Designing a minibinder for an RNA polymerase alpha C-terminal domain protein

The surface the binder covers has two parts: a loop at the target's N-terminus, and a neighboring helical patch where nonpolar side chains lie among charged ones. The target is an RNA polymerase alpha subunit C-terminal domain-containing protein from Paenibacillus, and the sequence used here may be one domain of it. All structures and binding outcomes below are computed, and none is measured.

Target sequence: MKQNATLKFLFPVPKVFYPFPIHFLRIAAPEPSSKSISRILNSLQENNYMTIDDVVNTSPADLVKSRNFGEKGLIVLFILLKTISQKPELVLKTEILEQPLRGQVERLKRMPLVKNQLIELGIEI

Starting binder, 63 residues: SRIEELVERAEEKAEEKGIPVSEDAREAIILYYEFKAAGKEPSESERERIERLLERFLEELER

The binder's first helix lies against the target's N-terminal loop. In the binder loop that follows, Val21 makes a backbone-to-backbone hydrogen bond with target Phe9. The binder's second helix runs from target Leu10 and Phe11 toward the helical patch, where binder Tyr33 rests on target Pro60, Leu74 and Phe78. Each variant is built on and compared with the baseline, meaning the best design so far, which at first is the starting binder. Substitutions are always in the binder.

The first variant changes Glu15 to Pro, in the first helix, where the glutamate lies against target Ala5 and Phe9. Predicted affinity decreases sharply, and the model finds no reliable placement for the binder. Proline lacks the backbone NH needed for helical hydrogen bonding, so it probably distorts the helix as well as removing a contacting side chain.

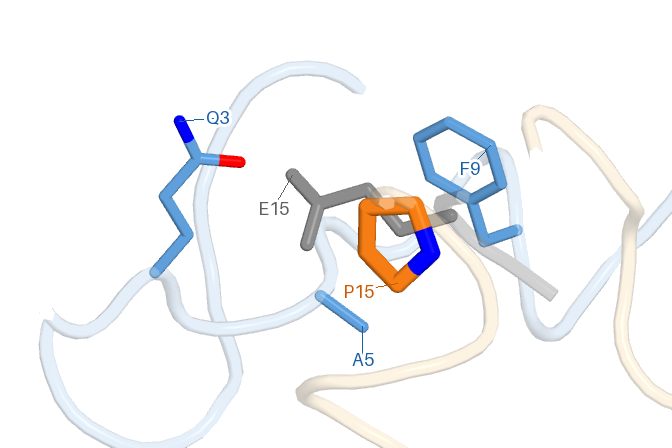
Glu15 to Pro near target Gln3, Ala5 and Phe9, with the old side chain gray, the new one orange and target residues blue. Throughout, dashed lines are the polar contacts of just the one model drawn; the text goes by what most predictions agree on, which may be fewer bonds.

The next variant combines Gly18 to Gln, Arg26 to Lys, Ile30 to Glu and Tyr33 to Arg. Gly18, in the loop, grazes target Phe9. In the second helix, Arg26 hydrogen bonds to the backbone of target Leu10 and lies along Leu10, Phe11 and Pro12, Ile30 touches target Phe11, and Tyr33 covers the helical patch. Computed binding goes down steeply, with no convincing complex. Placing charges at 30 and 33 against nonpolar surface is a plausible cause, though the four effects cannot be separated.

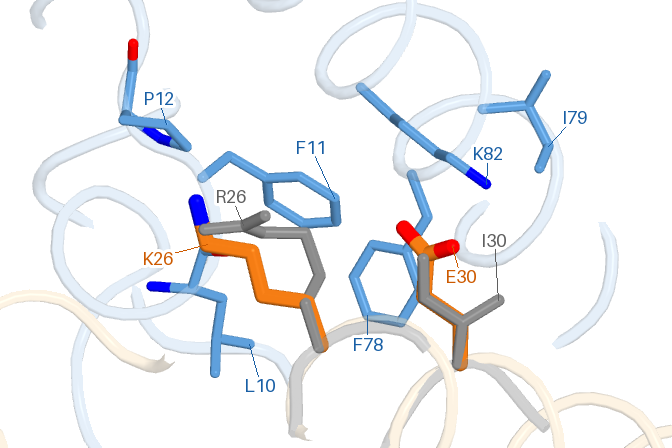
Arg26 to Lys and Ile30 to Glu, overlaid on the baseline pose near target Leu10, Phe11 and Phe78.

Another variant makes Ala14 to Asn, Glu15 to Tyr, Pro20 to Phe and Ile30 to Leu. Ala14 of the first helix brushes target Phe9, which Glu15 also contacts; Pro20 in the loop sits on target Phe9 and Pro12, and Ile30 meets target Phe11. By the model, this design is far less likely to bind. There is no trustworthy pose to show why, although asparagine is a much poorer helix former than alanine.

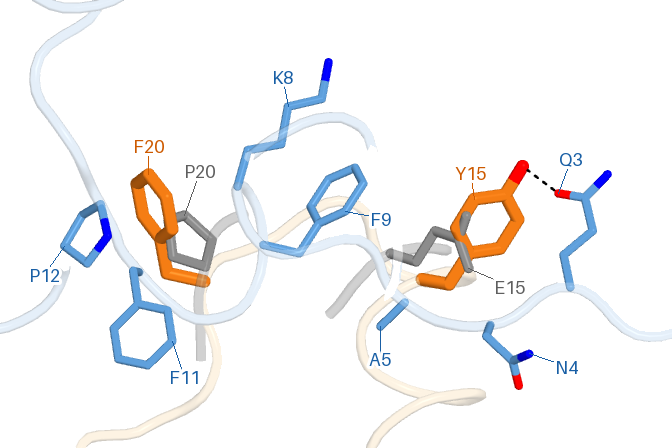
Glu15 to Tyr and Pro20 to Phe, with target residues including Ala5, Phe9, Phe11 and Pro12.

Pro20 to Trp and Arg26 to Ile together alter two residues that cover the target from Phe9 to Pro12. The pair is predicted to destabilize the complex greatly, and the binder's position becomes uncertain. Isoleucine cannot supply arginine's side-chain hydrogen bond, and tryptophan may be hard to accommodate.

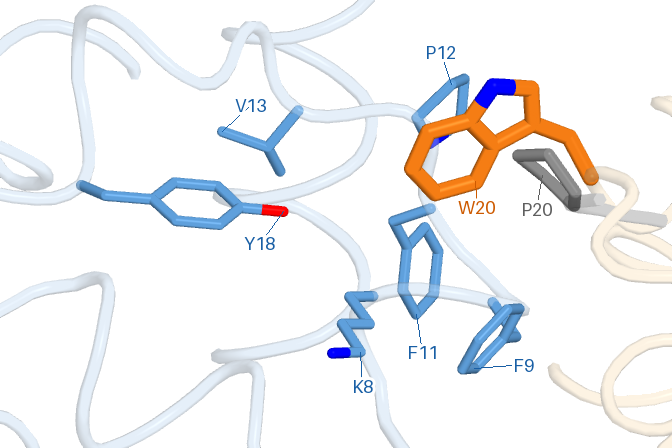
Pro20 to Trp beside target Lys8, Phe9, Phe11, Pro12, Val13 and Tyr18.

Next come Glu8 to Gln and Gly18 to Trp. Glu8, in the first helix, has no lasting target contact, and Gly18 only skims target Phe9. Predicted affinity decreases by a large margin. Yet Gln8 now touches target Lys2, and Trp18 lies on target Lys8 and Phe9, so the contacts do not explain the loss. Perhaps the binder loop needs a backbone shape that glycine adopts easily.

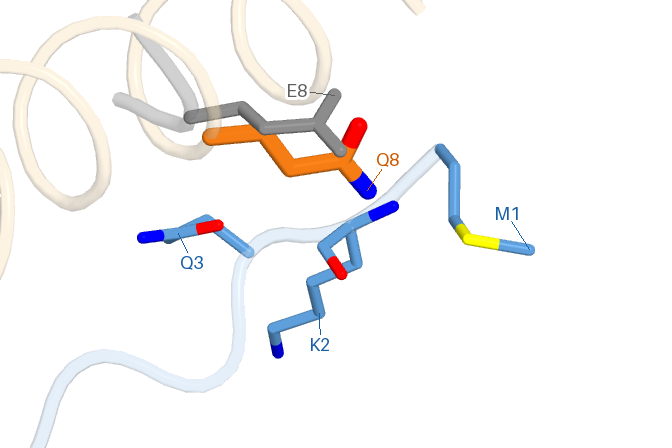
Glu8 to Gln near target Met1, Lys2 and Gln3.

Arg26 to Val is paired with Ala37 to Tyr. Arg26 bonds to the target Leu10 backbone, while Ala37, farther along the second helix, sits against target Glu71. Computed binding goes far down, and no dependable pose emerges. Valine's side chain cannot hydrogen bond, and tyrosine may crowd a spot where alanine fits; either could be responsible.

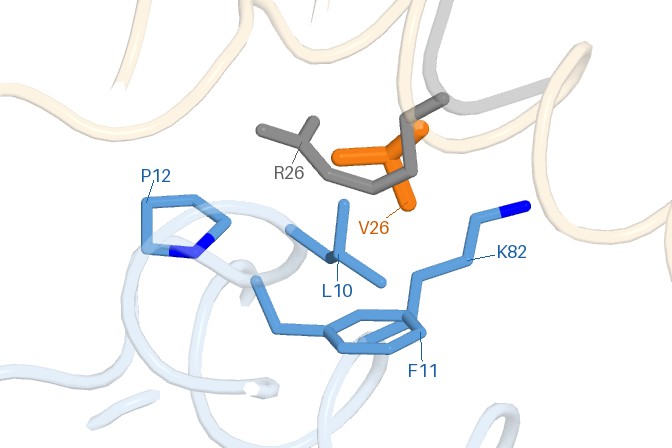
Arg26 to Val with target Leu10, Phe11, Pro12 and Lys82.

The following variant carries Ala14 to Ile, Gly18 to Val, Glu34 to Tyr and Lys36 to Gln. The first two residues lightly touch target Phe9; in the second helix, Glu34 rests on target Ile75 and Lys36 just reaches target Glu71. The model makes binding much less likely and cannot place the binder with confidence. Beta-branched side chains replacing small residues at 14 and 18 may strain the binder's own fold, but no substitution is isolated.

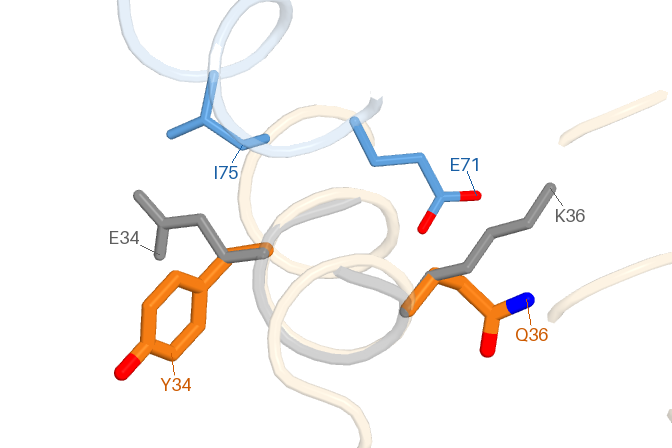
Glu34 to Tyr and Lys36 to Gln, overlaid on the baseline pose beside target Glu71 and Ile75.

Ile30 to Met is a single substitution at a residue that contacts target Phe11. Predicted affinity increases, and this variant becomes the baseline. Met30 keeps Phe11 and also reaches target Phe78, Ile79 and Lys82. Its longer, flexible, nonpolar side chain appears to bridge the target's loop and helical patch in a way that isoleucine does not.

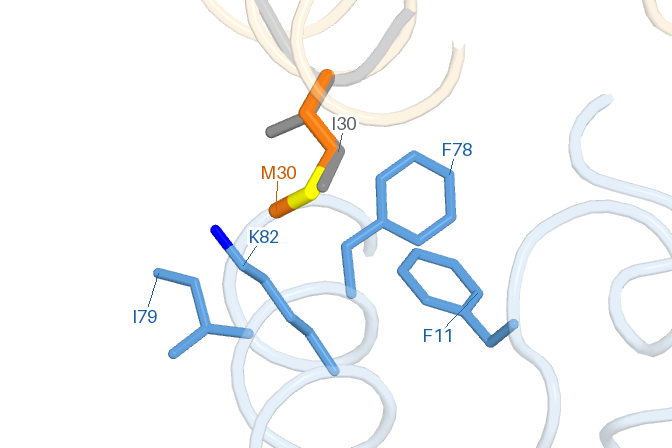
Ile30 to Met among target Phe11, Phe78, Ile79 and Lys82.

With Met30 in place, a variant adds Glu8 to Gln, Ile19 to Leu, Pro20 to Glu and Arg26 to Trp. In this baseline Glu8 forms a salt bridge with target Lys2, loop residue Ile19 grazes target Phe9, and Pro20 and Arg26 retain their original contacts. The set is predicted to destabilize the complex severely, leaving no well-defined pose. Possible costs include the lost salt bridge, a charge beside target Phe9 and Pro12, and a bulky ring where arginine meets the target backbone.

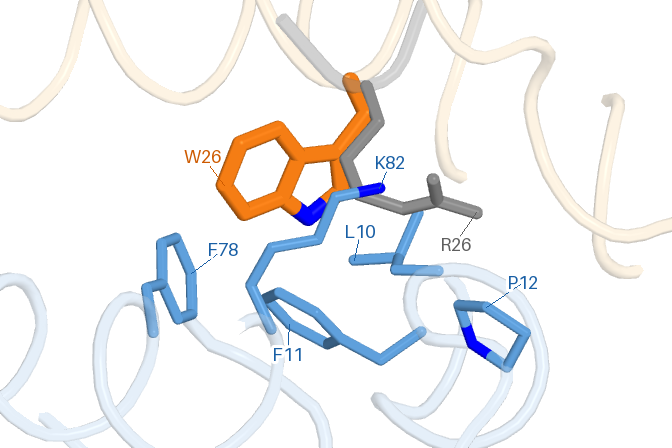
Arg26 to Trp near target Leu10, Phe11, Pro12, Phe78 and Lys82.

Pro20 to Phe now appears with Glu27 to Asp. Pro20 touches target Phe9 and Pro12, while Glu27, in the second helix, has no persistent partner on the target. Computed binding goes up strongly, and both substitutions enter the baseline. Phe20 adds target Phe11 to proline's contacts, and Asp27 forms a salt bridge with target Lys82. Elsewhere, binder Glu12 regains contact with target Lys2 and binder Glu15 hydrogen bonds to the backbone and side chain of target Thr6, while binder Ile29 loses target Leu10. Aromatic packing, the charge pair and a small shift in pose could all contribute. Evidently Phe20 can be accommodated, despite its presence in an earlier unfavorable combination.

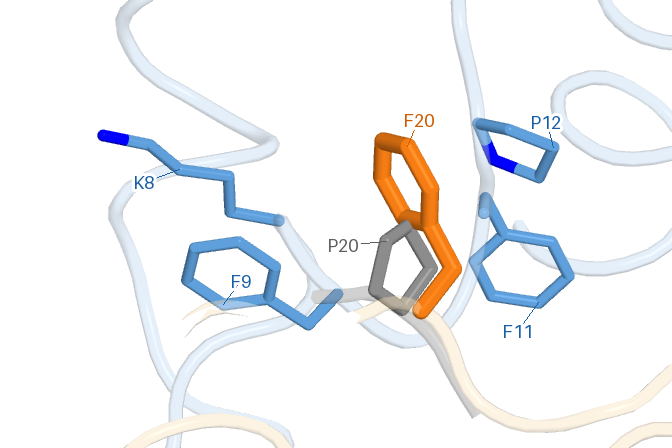
Pro20 to Phe beside target Lys8, Phe9, Phe11 and Pro12.

The next variant makes Glu8 to Phe, Glu11 to Met, Arg26 to Gln and Glu34 to Lys. Here Glu8 has no stable contact, Glu11 in the first helix touches target Leu10, Arg26 bonds to that leucine's backbone, and Glu34 meets target Ile75. The design is more likely to bind, by the model, and all four substitutions are carried forward. Phe8 lies on target Met1 and Gln3, and Met11 spans target Leu10 and Pro60. Gln26 preserves the backbone hydrogen bond while touching target Phe11 and Lys82, and Lys34 stays on Ile75. Binder Ile29 recovers target Leu10, binder Tyr33 hydrogen bonds to target Gln3, and binder Glu12 leaves target Lys2. Added nonpolar coverage with the hydrogen bond intact may explain the gain, though no single substitution can be credited.

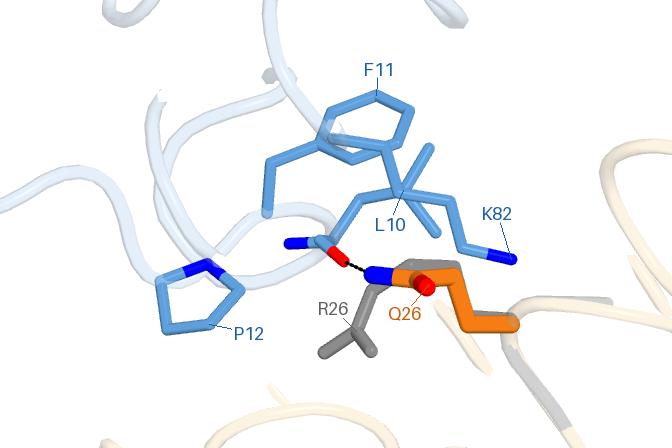
Arg26 to Gln with target Leu10, Phe11, Pro12 and Lys82.

Lys34 to Glu reverses one of those substitutions, at the residue resting on target Ile75. Predicted affinity is essentially unchanged, so the baseline keeps Lys34. Glutamate touches the same isoleucine, suggesting that the carbon portion of either side chain serves, and that the preceding gain arises among the other three substitutions.

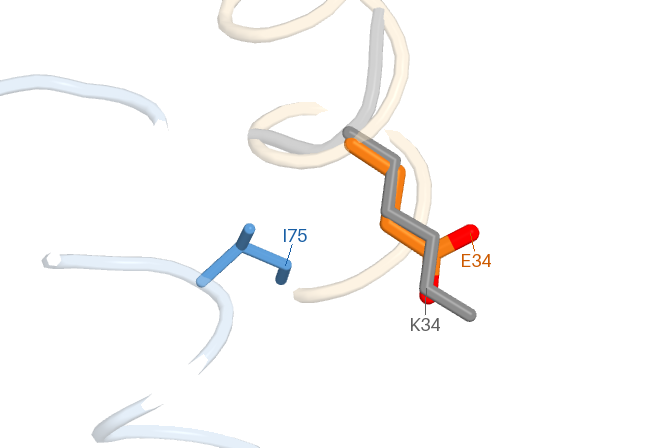
Lys34 to Glu next to target Ile75.

Another variant combines Phe8 to Trp, Ala14 to Gly, Glu15 to Arg and Ile29 to Leu. Phe8 covers target Met1 and Gln3, Ala14 brushes target Phe9, Glu15 hydrogen bonds to target Thr6, and Ile29 touches target Leu10. Computed binding goes down drastically, and the model settles on no clear arrangement. Arginine cannot accept hydrogen bonds as glutamate does, and glycine tends to loosen helices, so both are reasonable suspects.

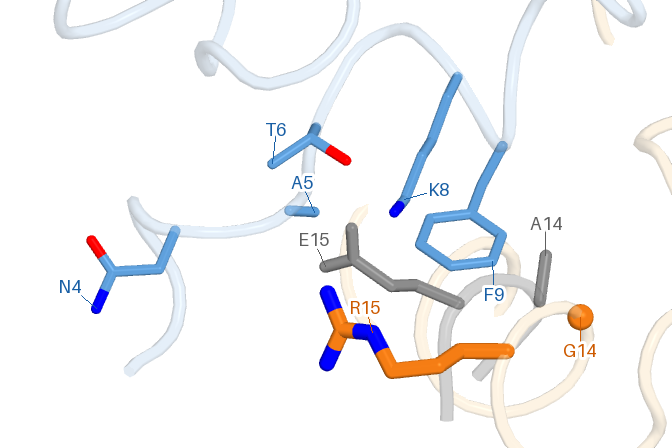
Glu15 to Arg and Ala14 to Gly near target Asn4, Ala5, Thr6, Lys8 and Phe9.

Lys36 to Arg changes a residue that now lies against target Glu71 and forms a salt bridge with it. The complex is predicted to be about equally stable, and Lys36 stays. Arginine makes the same contacts, so either positive side chain seems to suit this acidic partner.

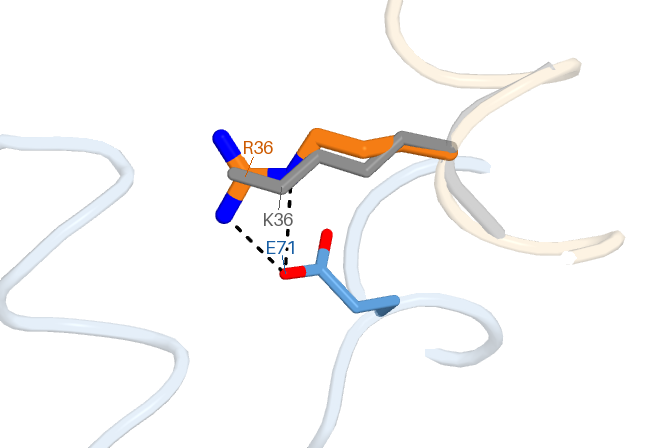
Lys36 to Arg beside target Glu71.

Phe20 to Val replaces the loop residue covering target Phe9, Phe11 and Pro12. Computed binding holds roughly level, and the baseline retains Phe20. Valine keeps Phe9 and Pro12 but misses Phe11; binder Met11 picks up target Ala5, and binder Glu15 loses its packing against target Thr6. The ring therefore looks dispensable here. The earlier large gain may owe more to Asp27, or to removing proline, than to aromatic packing.

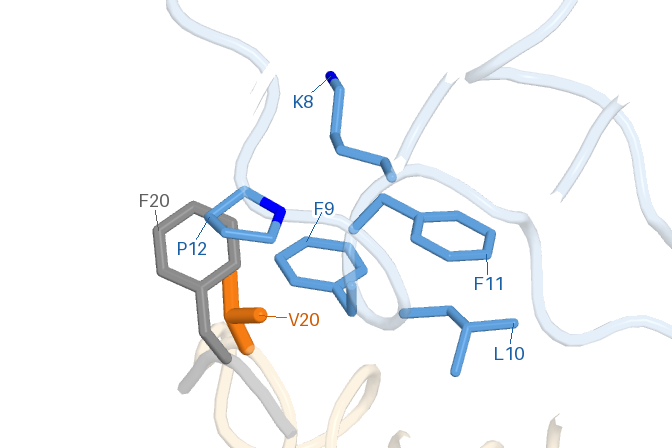
Phe20 to Val along target Lys8, Phe9, Leu10, Phe11 and Pro12.

Val21 to Asp alters the loop residue whose backbone pairs with target Phe9 and which also rests on target Leu10. Predicted affinity decreases greatly, so Val21 stays. Asp21 holds no consistent target contact, binder Met11 loses target Leu10, and binder Glu15 loses its hydrogen bonds to target Thr6. New contacts from binder Met11 to target Ala5 and binder Tyr33 to target Ile75 do not compensate. A charge beside Leu10 probably pushes the loop away, which illustrates how a backbone hydrogen bond can depend on the side chain.

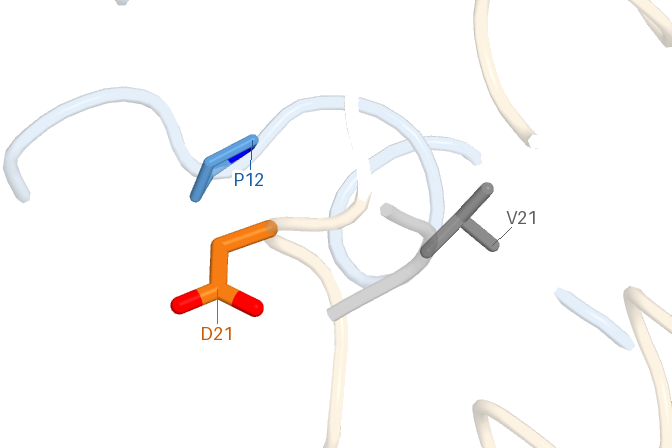
Val21 to Asp near target Pro12, with the baseline binder overlaid on the variant's pose.

The best design overall carries Glu8 to Phe, Glu11 to Met, Pro20 to Phe, Arg26 to Gln, Glu27 to Asp, Ile30 to Met and Glu34 to Lys. Its predicted affinity is far above that of the starting binder, and its interface is modelled with confidence.

Final sequence: SRIEELVFRAMEKAEEKGIFVSEDAQDAIMLYYKFKAAGKEPSESERERIERLLERFLEELER

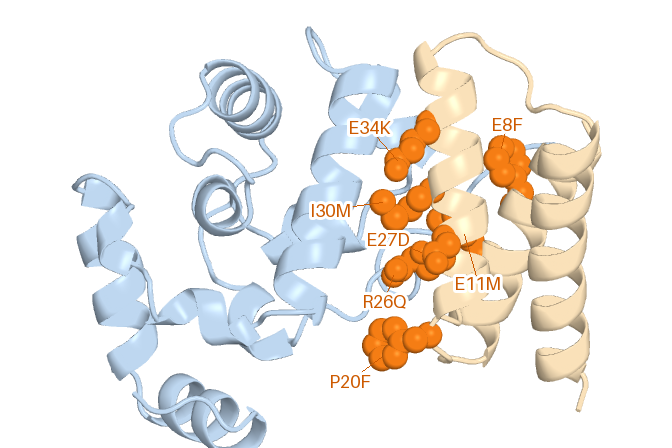
The final complex, with the target pale blue, the binder pale orange and side chains that differ from the start as orange spheres.

The predictions favor a binder that holds the target's nonpolar stretch from Phe9 to Pro12 and connects it to the helical patch around Phe78. The clearest evidence, from single substitutions, supports a nonpolar residue such as valine at binder position 21, pairing with the target backbone, and a long, flexible nonpolar residue such as methionine at 30.

Combined substitutions and modelled contacts give more tentative support to a hydrogen bond donor, glutamine or arginine, at binder position 26, glutamate at 15 facing target Thr6, aspartate at 27 facing target Lys82, tyrosine at 33, and nonpolar residues at 8 and 11. There is latitude at binder positions 20 (phenylalanine or valine), 34 (lysine or glutamate) and 36 (lysine or arginine).

The predictions argue against proline at binder position 15 and a negative charge at 21. Less certainly, since these appear only in combinations, they also disfavor charges at 20, 30 or 33, nonpolar residues at 26, and replacing the binder's small Ala14, Gly18 or Ala37.